Student: The target is a neck protein, or possibly one domain of it, with this sequence: MAENTIWLDWLNQAKTTGNLLLKTDPNNAGAVELLKIEQSGAAYFFDQFTRSWTPLLSLNDPVNAKYEEYPKKEVVVGTFVKIPSNLEAVYEVTEVNKEGEYVVFVHLKRLSKTKPEEVSVMYNMIPLLIEVEKAEADRILRDELWESIGRHYDEENKAALYTSGDIILHKTQGMGELLDNFNVTTDGVTAPFNQADNIIKIEDVAKLVTPATDRFDKKLSELENK

The starting design is a 79-residue minibinder: MIKFKEIKTLEDAIEALNEIEKEDIEEKLNELSLEELEETLDKFESWAKKGGQSVLSRKAFENWMEAVKLLRKKIKERR

Predicted structure:
């Protein structure tokens, strides 16, 4: 009795408030309909292909279905989201389409230079979109960039930009080669420079002159030639 | 590309719709009998309702919309 009353309560709520409902059929996992119930009791489903309301003559298995209110979720062009099925990807919202006050369809562009894509999501995914702050989006894109070149960014140490074999310009000691990566110690972030017993701090590096990768390619070519 | 009449799973449909050009959809549907058009429409509409809507490429999404529109039109014309 309570379960039968529960589904009727959902329909009455939608009827009296004008709120939309998501109806999920438990016998067909993932079968989701967006419903509108008018004050007359007339029911409609949203036909995603025509973007219009189509009359329902009856509800399929209404007692066993799951219902939830479709939110008036705000999705704004230029903001960032994740999709639950791929949490490593960050997307920028590029287009939003509404039915009345409800967002029913969104286009997304992945913020990635290595795995570019554009995707679209409908009402069954929109409530599940995860808002991402710009600062978090920037961090994820930065980490992806560093990983794509075989390096890990250590935000605490800032040392990921400098590694063994780099030629750097030291603020007071001139140009030289880093003999190891910067390491965190009780005295700060330091690395051997030019000679193993010459230790410099990251704050004293003026700029990167020649990345180690450029020098490794040149050195390898010289060895192959003699 | 899998022919529309050979599409048996949601994954096959997504792959086909991601590969086909929008302008070519109608020609491929013209290859189908009325029964095959009706079966294809049932599958596409059913998969959309049954939560087979994972994240789609924009191309596949727009092609799915166009394919269903054309399927409905062609079935109506032949009946």
């Amino acid at each position: 009795m309570a379960e039968n009353t529960i589904w009727l309560d959902w329909l009455n709520q939608a009827k009296t408030t004008g709120n939309l409902l998501l109806k999920t059929d438990p016998n067909n996992a993932g079968a989701v309909e967006l419903l509108k119930i008018e004050q007359s009791g007339a029911a409609y489903f949203f036909d995603q292909f025509t973007r219009s309301w189509t009359p329902l003559l009856s509800l399929n298995d209404p007692v066993n279905a799951k219902y939830e209110e479709y939110p008036k979720k705000e999705v704004v062009v230029g903001t960032f989201v994740k999709i639950p099925s791929n949490l490593e990807a960050v997307y920028e919202v590029t287009e939003v389409n509404k039915e009345g006050e409800y967002v029913v369809f969104v286009h997304l562009k992945r913020l990635s230079k290595t795995k570019p894509e554009e995707v679209s999501v409908m009402y069954n995914m929109i409530p599940l979109l995860i808002e991402v702050e710009k600062a978090e989006a920037d961090r994820i894109l930065r980490d992806e960039l560093w990983e794509s070149i075989g390096r890990h960014y250590d935000e605490e140490n800032k040392a990921a930009l400098y590694t063994s074999g780099d030629i750097i310009l030291h603020k007071t000691q001139g140009m030289g080669e880093l003999l190891d990566n910067f390491n965190v110690t009780t005295d700060g972030v330091t690395a051997p420079f030019n000679q193993a017993d010459n230790i410099i701090k990251i704050e004293d590096v003026a700029k990167l002159v020649t990345p180690a990768t450029d020098r490794f390619d040149k050195k390898l070519s010289e060895l192959e030639n003699k | 590309m899998i022919k529309f009449k050979e599409i048996k799973t949601l994954e096959d449909a997504i792959e086909a719709l991601n590969e086909i050009e929008k302008e070519d959809i109608e020609e491929k549907l013209n290859e189908l009998s009325l029964e095959e058009l009706e079966e294809t429409l049932d599958k596409f509409e059913s998969w959309a309702k049954k939560g087979g809507q994972s994240v789609l490429s924009r191309k596949a999404f727009e092609n799915w919309m166009e394919a269903v529109k054309l399927l409905r039109k062609k079935i109506k014309e032949r009946r």

Where does it sit?

Tutor: Its short strand pairs with the target strand around Ser120, while its fourth helix lies against target Phe105, His107 and Phe49. All structures here are models, and every statement about binding is a prediction computed from them, not a measurement. The best design so far serves as the template for each mutant.

Student: What about changing binder Gln53 to Phe, Val55 to Gly, Glu62 to Asp and Arg72 to Glu?

Tutor: Val55 packs against target Ile83, Val119 and Val121; the others only graze the target. The predicted effect is strongly negative, and no reliable pose emerges. Losing valine's hydrophobic, strand-favoring side chain is a plausible cause, though the four changes cannot be separated.

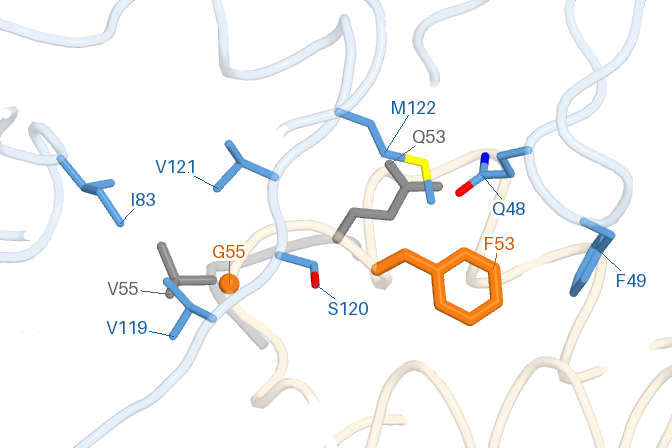
Binder Val55 to Gly and Gln53 to Phe near target Ile83, Val119, Val121 and Met122, with old side chains gray, new ones orange and target residues blue. In every panel, a dashed line is a polar contact in that particular model; the text follows the consensus of the predictions, so the two can differ.

Student: And Ser54 to Gly?

Tutor: This loop serine has no steady contact with the target. The change is predicted to impair binding, and the binder's placement becomes uncertain. The contacts offer no explanation.

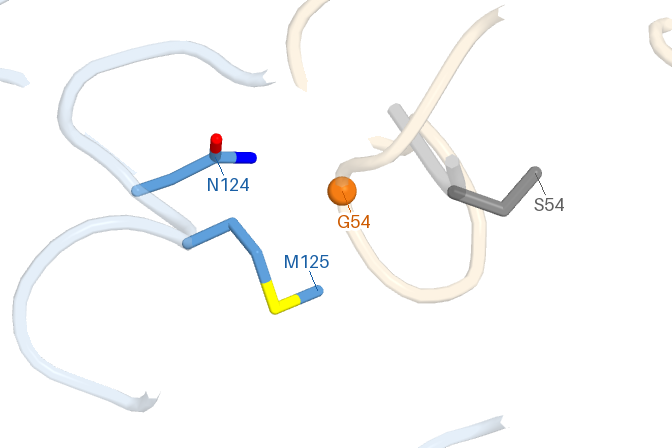
Ser54 to Gly, overlaid on the template's pose, near target Asn124 and Met125.

Student: What does Gly51 to Pro do?

Tutor: Gly51, in the same loop, brushes target Gly30, Ala31 and Asn124. The calculation favors proline, so this becomes the template. Proline itself makes little contact, but binder Ala48 gains a backbone hydrogen bond to target Gln48, and binder Lys49 now packs against target Ala31 and Glu33. A stiffer loop may position those neighbors better.

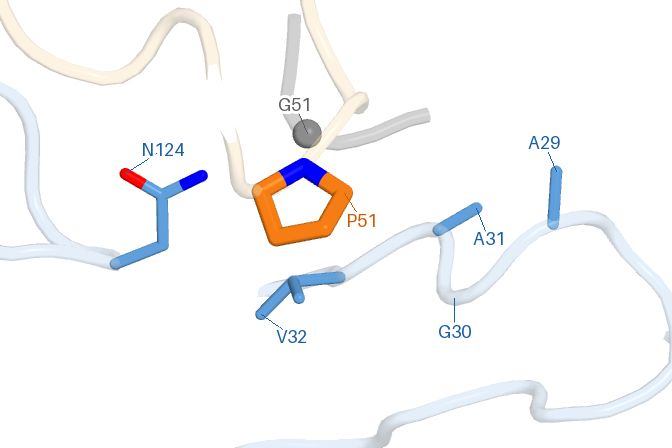
Gly51 to Pro beside target Ala29, Gly30, Ala31 and Asn124.

Student: How about Trp47 to Met?

Tutor: Trp47, in the third helix, makes no lasting target contact. The predicted effect is negative. Methionine makes none either, so any cause is probably indirect, perhaps in the binder's own packing.

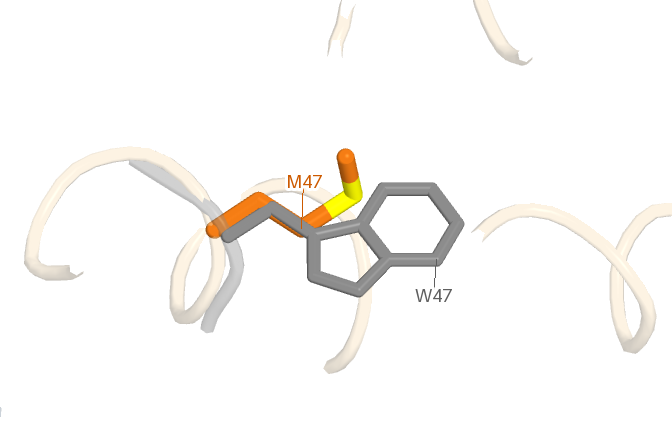
Trp47 to Met, with no target residue close enough to show.

Student: And Trp64 to Leu?

Tutor: Trp64, in the fourth helix, rests against target Phe49. Leucine is predicted to stabilize the complex and is carried forward. It keeps that contact, and binder Arg72 now packs there too, although binder Val55 loses target Val121 and binder Arg58 loses a salt bridge to target Glu118. A smaller hydrophobic side chain may let the helix settle around Phe49.

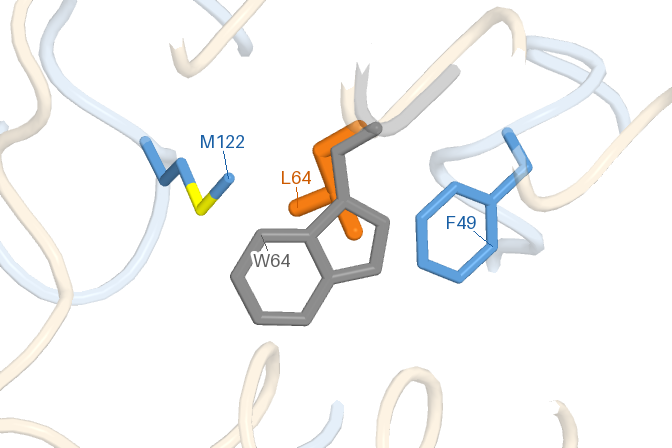
Trp64 to Leu near target Phe49 and Met122.

Student: What if Lys49 goes to Tyr and Lys69 to His?

Tutor: Binder Lys49 packs against target Ala31 and Glu33, forms a salt bridge with Glu33 and shares a backbone hydrogen bond with Val32. Lys69 just grazes target Phe49. The pair is predicted to impair binding severely. Tyrosine keeps the backbone bond and reaches target Tyr123, but the salt bridge goes, as does binder Ser54's packing against target Met125. His69 has no steady contact. The missing charge at 49 is a likely contributor, though not isolated here.

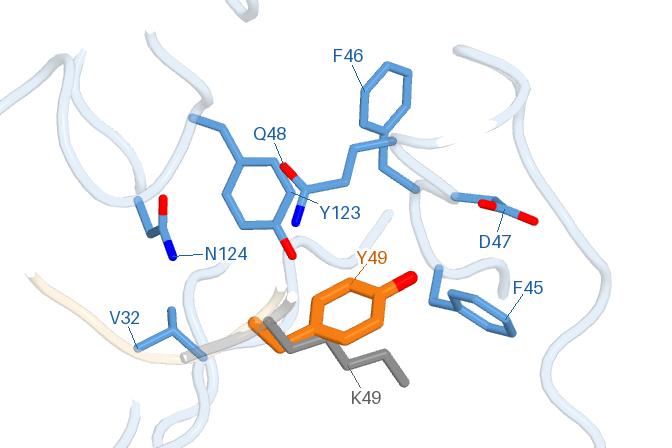
Lys49 to Tyr near target Val32, Tyr123 and Asn124.

Student: What about Met65 to Pro?

Tutor: Met65, in the fourth helix, also lies against target Phe49. The calculation disfavors the change. Proline keeps that contact and, along with binder Phe61, reaches target Arg51. However, binder Lys49 loses its salt bridge and binder Lys50 loses target Ala29. Proline may distort the helix and shift the binder.

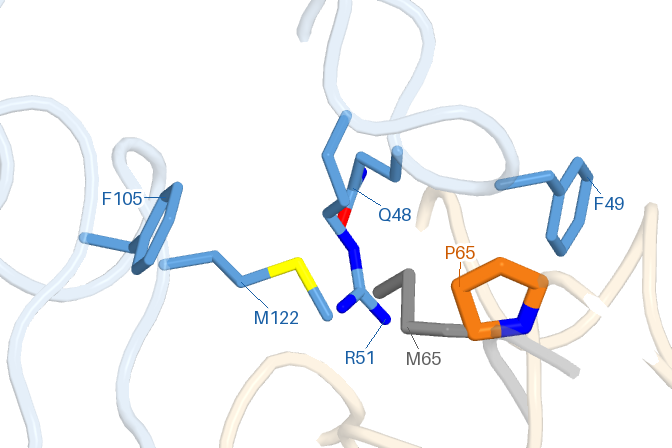
Met65 to Pro near target Phe49, Arg51 and Phe105.

Student: And Lys49 to Glu?

Tutor: That lysine contacts target Ala31, Val32 and Glu33. Reversing its charge is predicted to destabilize the complex greatly. The backbone bond and Ala31 packing survive, but two negative charges now sit close together. With the tyrosine mutant, this suggests that target Glu33 wants a positive partner.

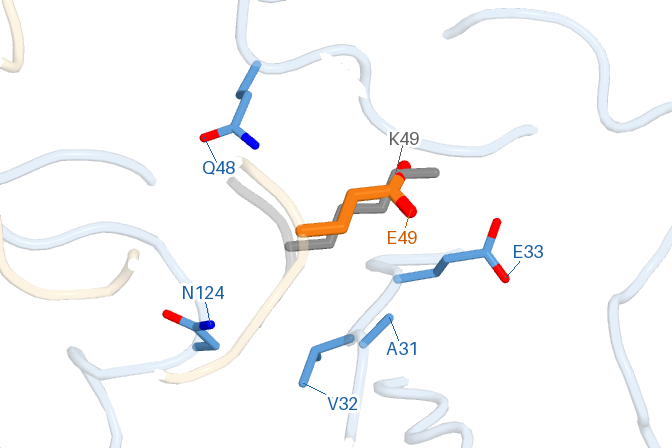
Lys49 to Glu beside target Ala31, Val32 and Glu33.

Student: How does Phe61 to Asn fare?

Tutor: Binder Phe61 nestles among target Phe105, His107, Ser120 and Met122. The predicted effect is strongly negative, with no dependable pose. A small polar amide probably cannot replace the ring's broad hydrophobic surface.

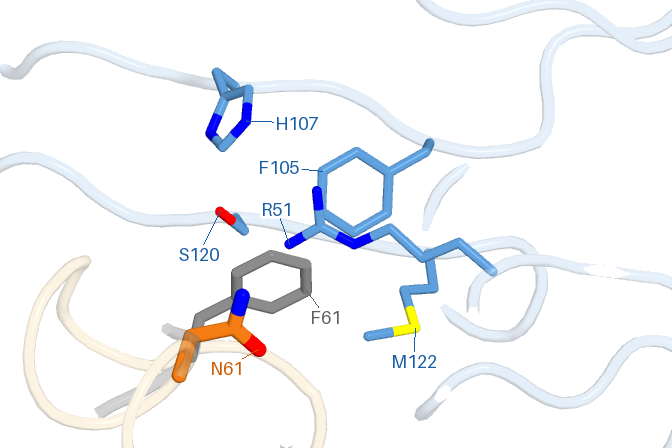
Phe61 to Asn among target Phe105, His107, Ser120 and Met122.

Student: What about Ser57 to Ile with Lys69 to Ile?

Tutor: Ser57, in the binder's strand, lightly touches target Glu118, Val119 and Ser120, while Lys69 skims target Phe49. The calculation heavily disfavors this mutant and cannot place it confidently. Isoleucine might crowd the strand pairing, but either change could be responsible.

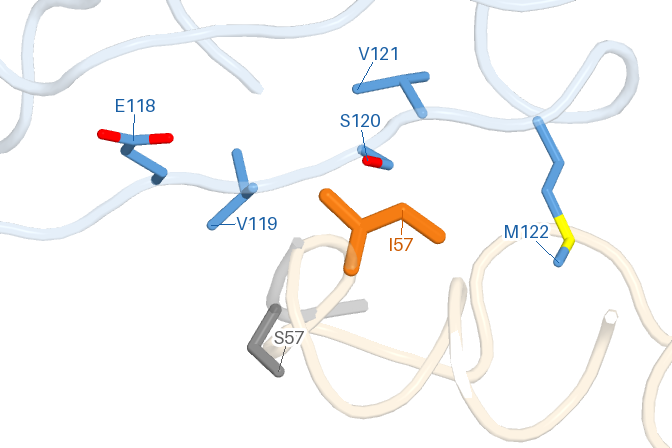
Ser57 to Ile, overlaid on the template's pose, beside target Glu118, Val119 and Ser120.

Student: And Pro51 to Gln?

Tutor: In this template, Pro51 packs against target Gly30. Glutamine is predicted to impair binding sharply, leaving no trustworthy pose. Proline now outranks both glycine and glutamine, which fits a role in holding the loop's shape.

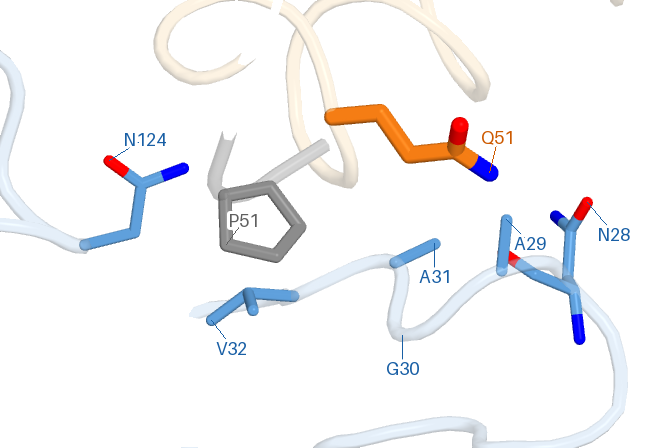
Pro51 to Gln, overlaid on the template's pose, near target Ala29, Gly30 and Ala31.

Student: Suppose Leu64 goes to Gln, Val68 to Ala, Lys69 to Leu and Arg72 to Leu?

Tutor: Leu64, Val68 and Arg72 pack around target Phe49, which Lys69 only brushes. Arg72 also forms a salt bridge with target Asp47. The predicted effect is large and negative, and the pose is unresolved. Thinning the hydrophobic cover and removing the charge could both matter.

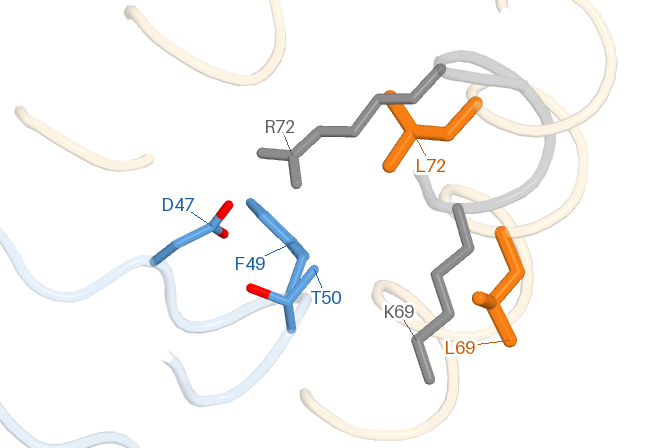
Arg72 to Leu and Lys69 to Leu, overlaid on the template's pose, near target Asp47, Phe49 and Thr50.

Student: What about Ala48 to Asp with Ser54 to Ala?

Tutor: Ala48 touches target Phe49. Ser54 now shares a backbone hydrogen bond with target Met122, hydrogen-bonds to Asn124 and packs against Met125. The pair is predicted to destabilize the complex severely, with no convincing placement. Aspartate may suit an aromatic neighbor poorly, but its share is unknown.

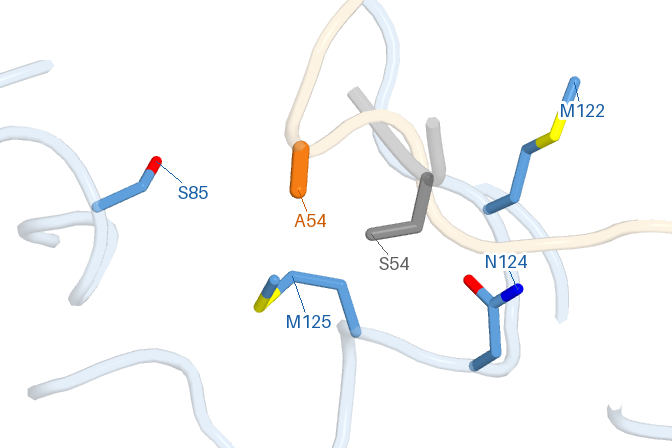
Ser54 to Ala, overlaid on the template's pose, near target Met122, Asn124 and Met125.

Student: And Phe44 to Leu with Ser54 to Gly?

Tutor: Phe44, in the third helix, has no steady target contact, while Ser54 meets target Met122, Asn124 and Met125. Together the changes are predicted to improve binding, and both enter the template. Gly54 keeps only the backbone bond to Met122, and Leu44 stays off the interface. Binder Lys50 gains a backbone hydrogen bond to target Asn124, while binder Pro51 and Val55 pack against target Val32 and Val121, respectively. Binder Ala48 leaves target Phe49. Since Gly54 alone is disfavored in the starting design, its effect may depend on Leu44 or the intervening changes.

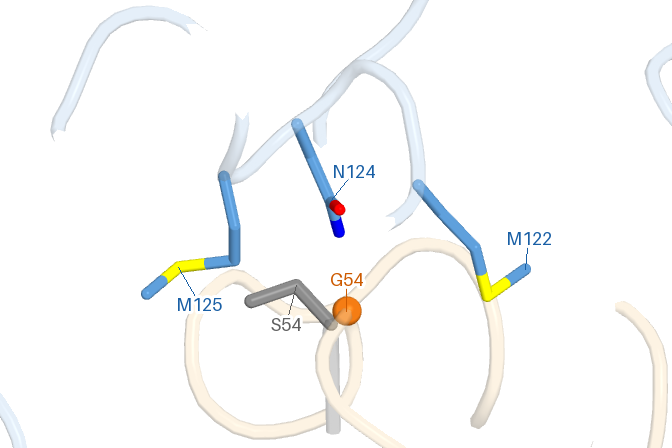
Ser54 to Gly near target Met122, Asn124 and Met125.

Student: What about Leu10 to Pro, Ile14 to Val, Ser46 to Gly and Gln53 to Tyr?

Tutor: The first three are helix positions without steady target contacts, and Gln53 grazes target Met122. The predicted effect is positive, so all four are kept. Tyr53 still only grazes Met122 and the others gain nothing, so the contacts do not explain the result.

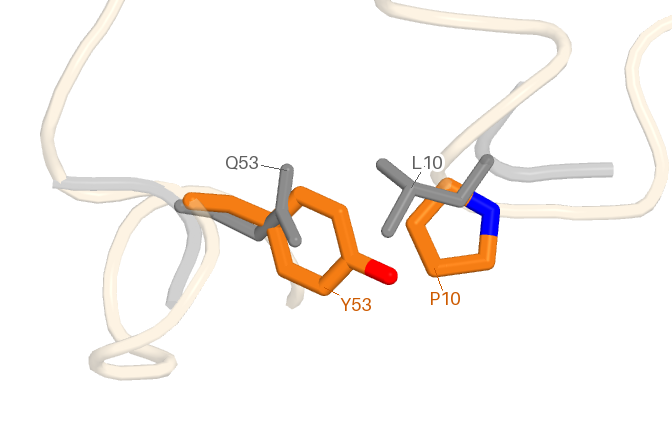
Gln53 to Tyr and Leu10 to Pro, with no target residue close enough to show.

Student: Which design is best overall?

Tutor: That latest template, with a confidently modeled interface and far better predicted binding than the start: MIKFKEIKTPEDAVEALNEIEKEDIEEKLNELSLEELEETLDKLEGWAKKPGYGVLSRKAFENLMEAVKLLRKKIKERR

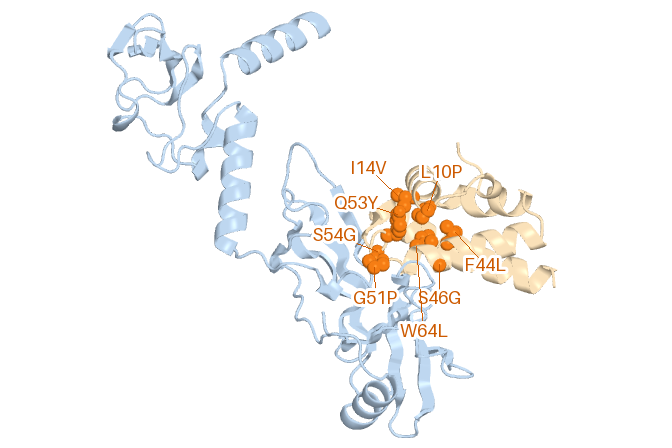
The final complex, with the target pale blue, the binder pale orange and side chains that differ from the start as orange spheres.

Student: So what does this target want from a binder?

Tutor: The predictions favor an aromatic Phe61 against target Phe105, His107 and Met122, a positive Lys49 beside target Glu33, and proline at binder position 51. Around target Phe49 they favor a hydrophobic row of binder Leu64, Met65 and Val68, with leucine preferred to tryptophan at 64.

The best model also pairs the backbones of binder Gly54, Leu56 and Arg58 with target Met122, Ser120 and Glu118, and sets binder Val55 against target Ile83, Val119 and Val121. Binder Arg58 and Arg72 form salt bridges with target Glu95 and Asp47. None of these contacts is tested in isolation.

The calculations argue against a negative charge at binder position 49, a small polar residue at 61, glutamine at 51, proline at 65 and methionine in place of Trp47.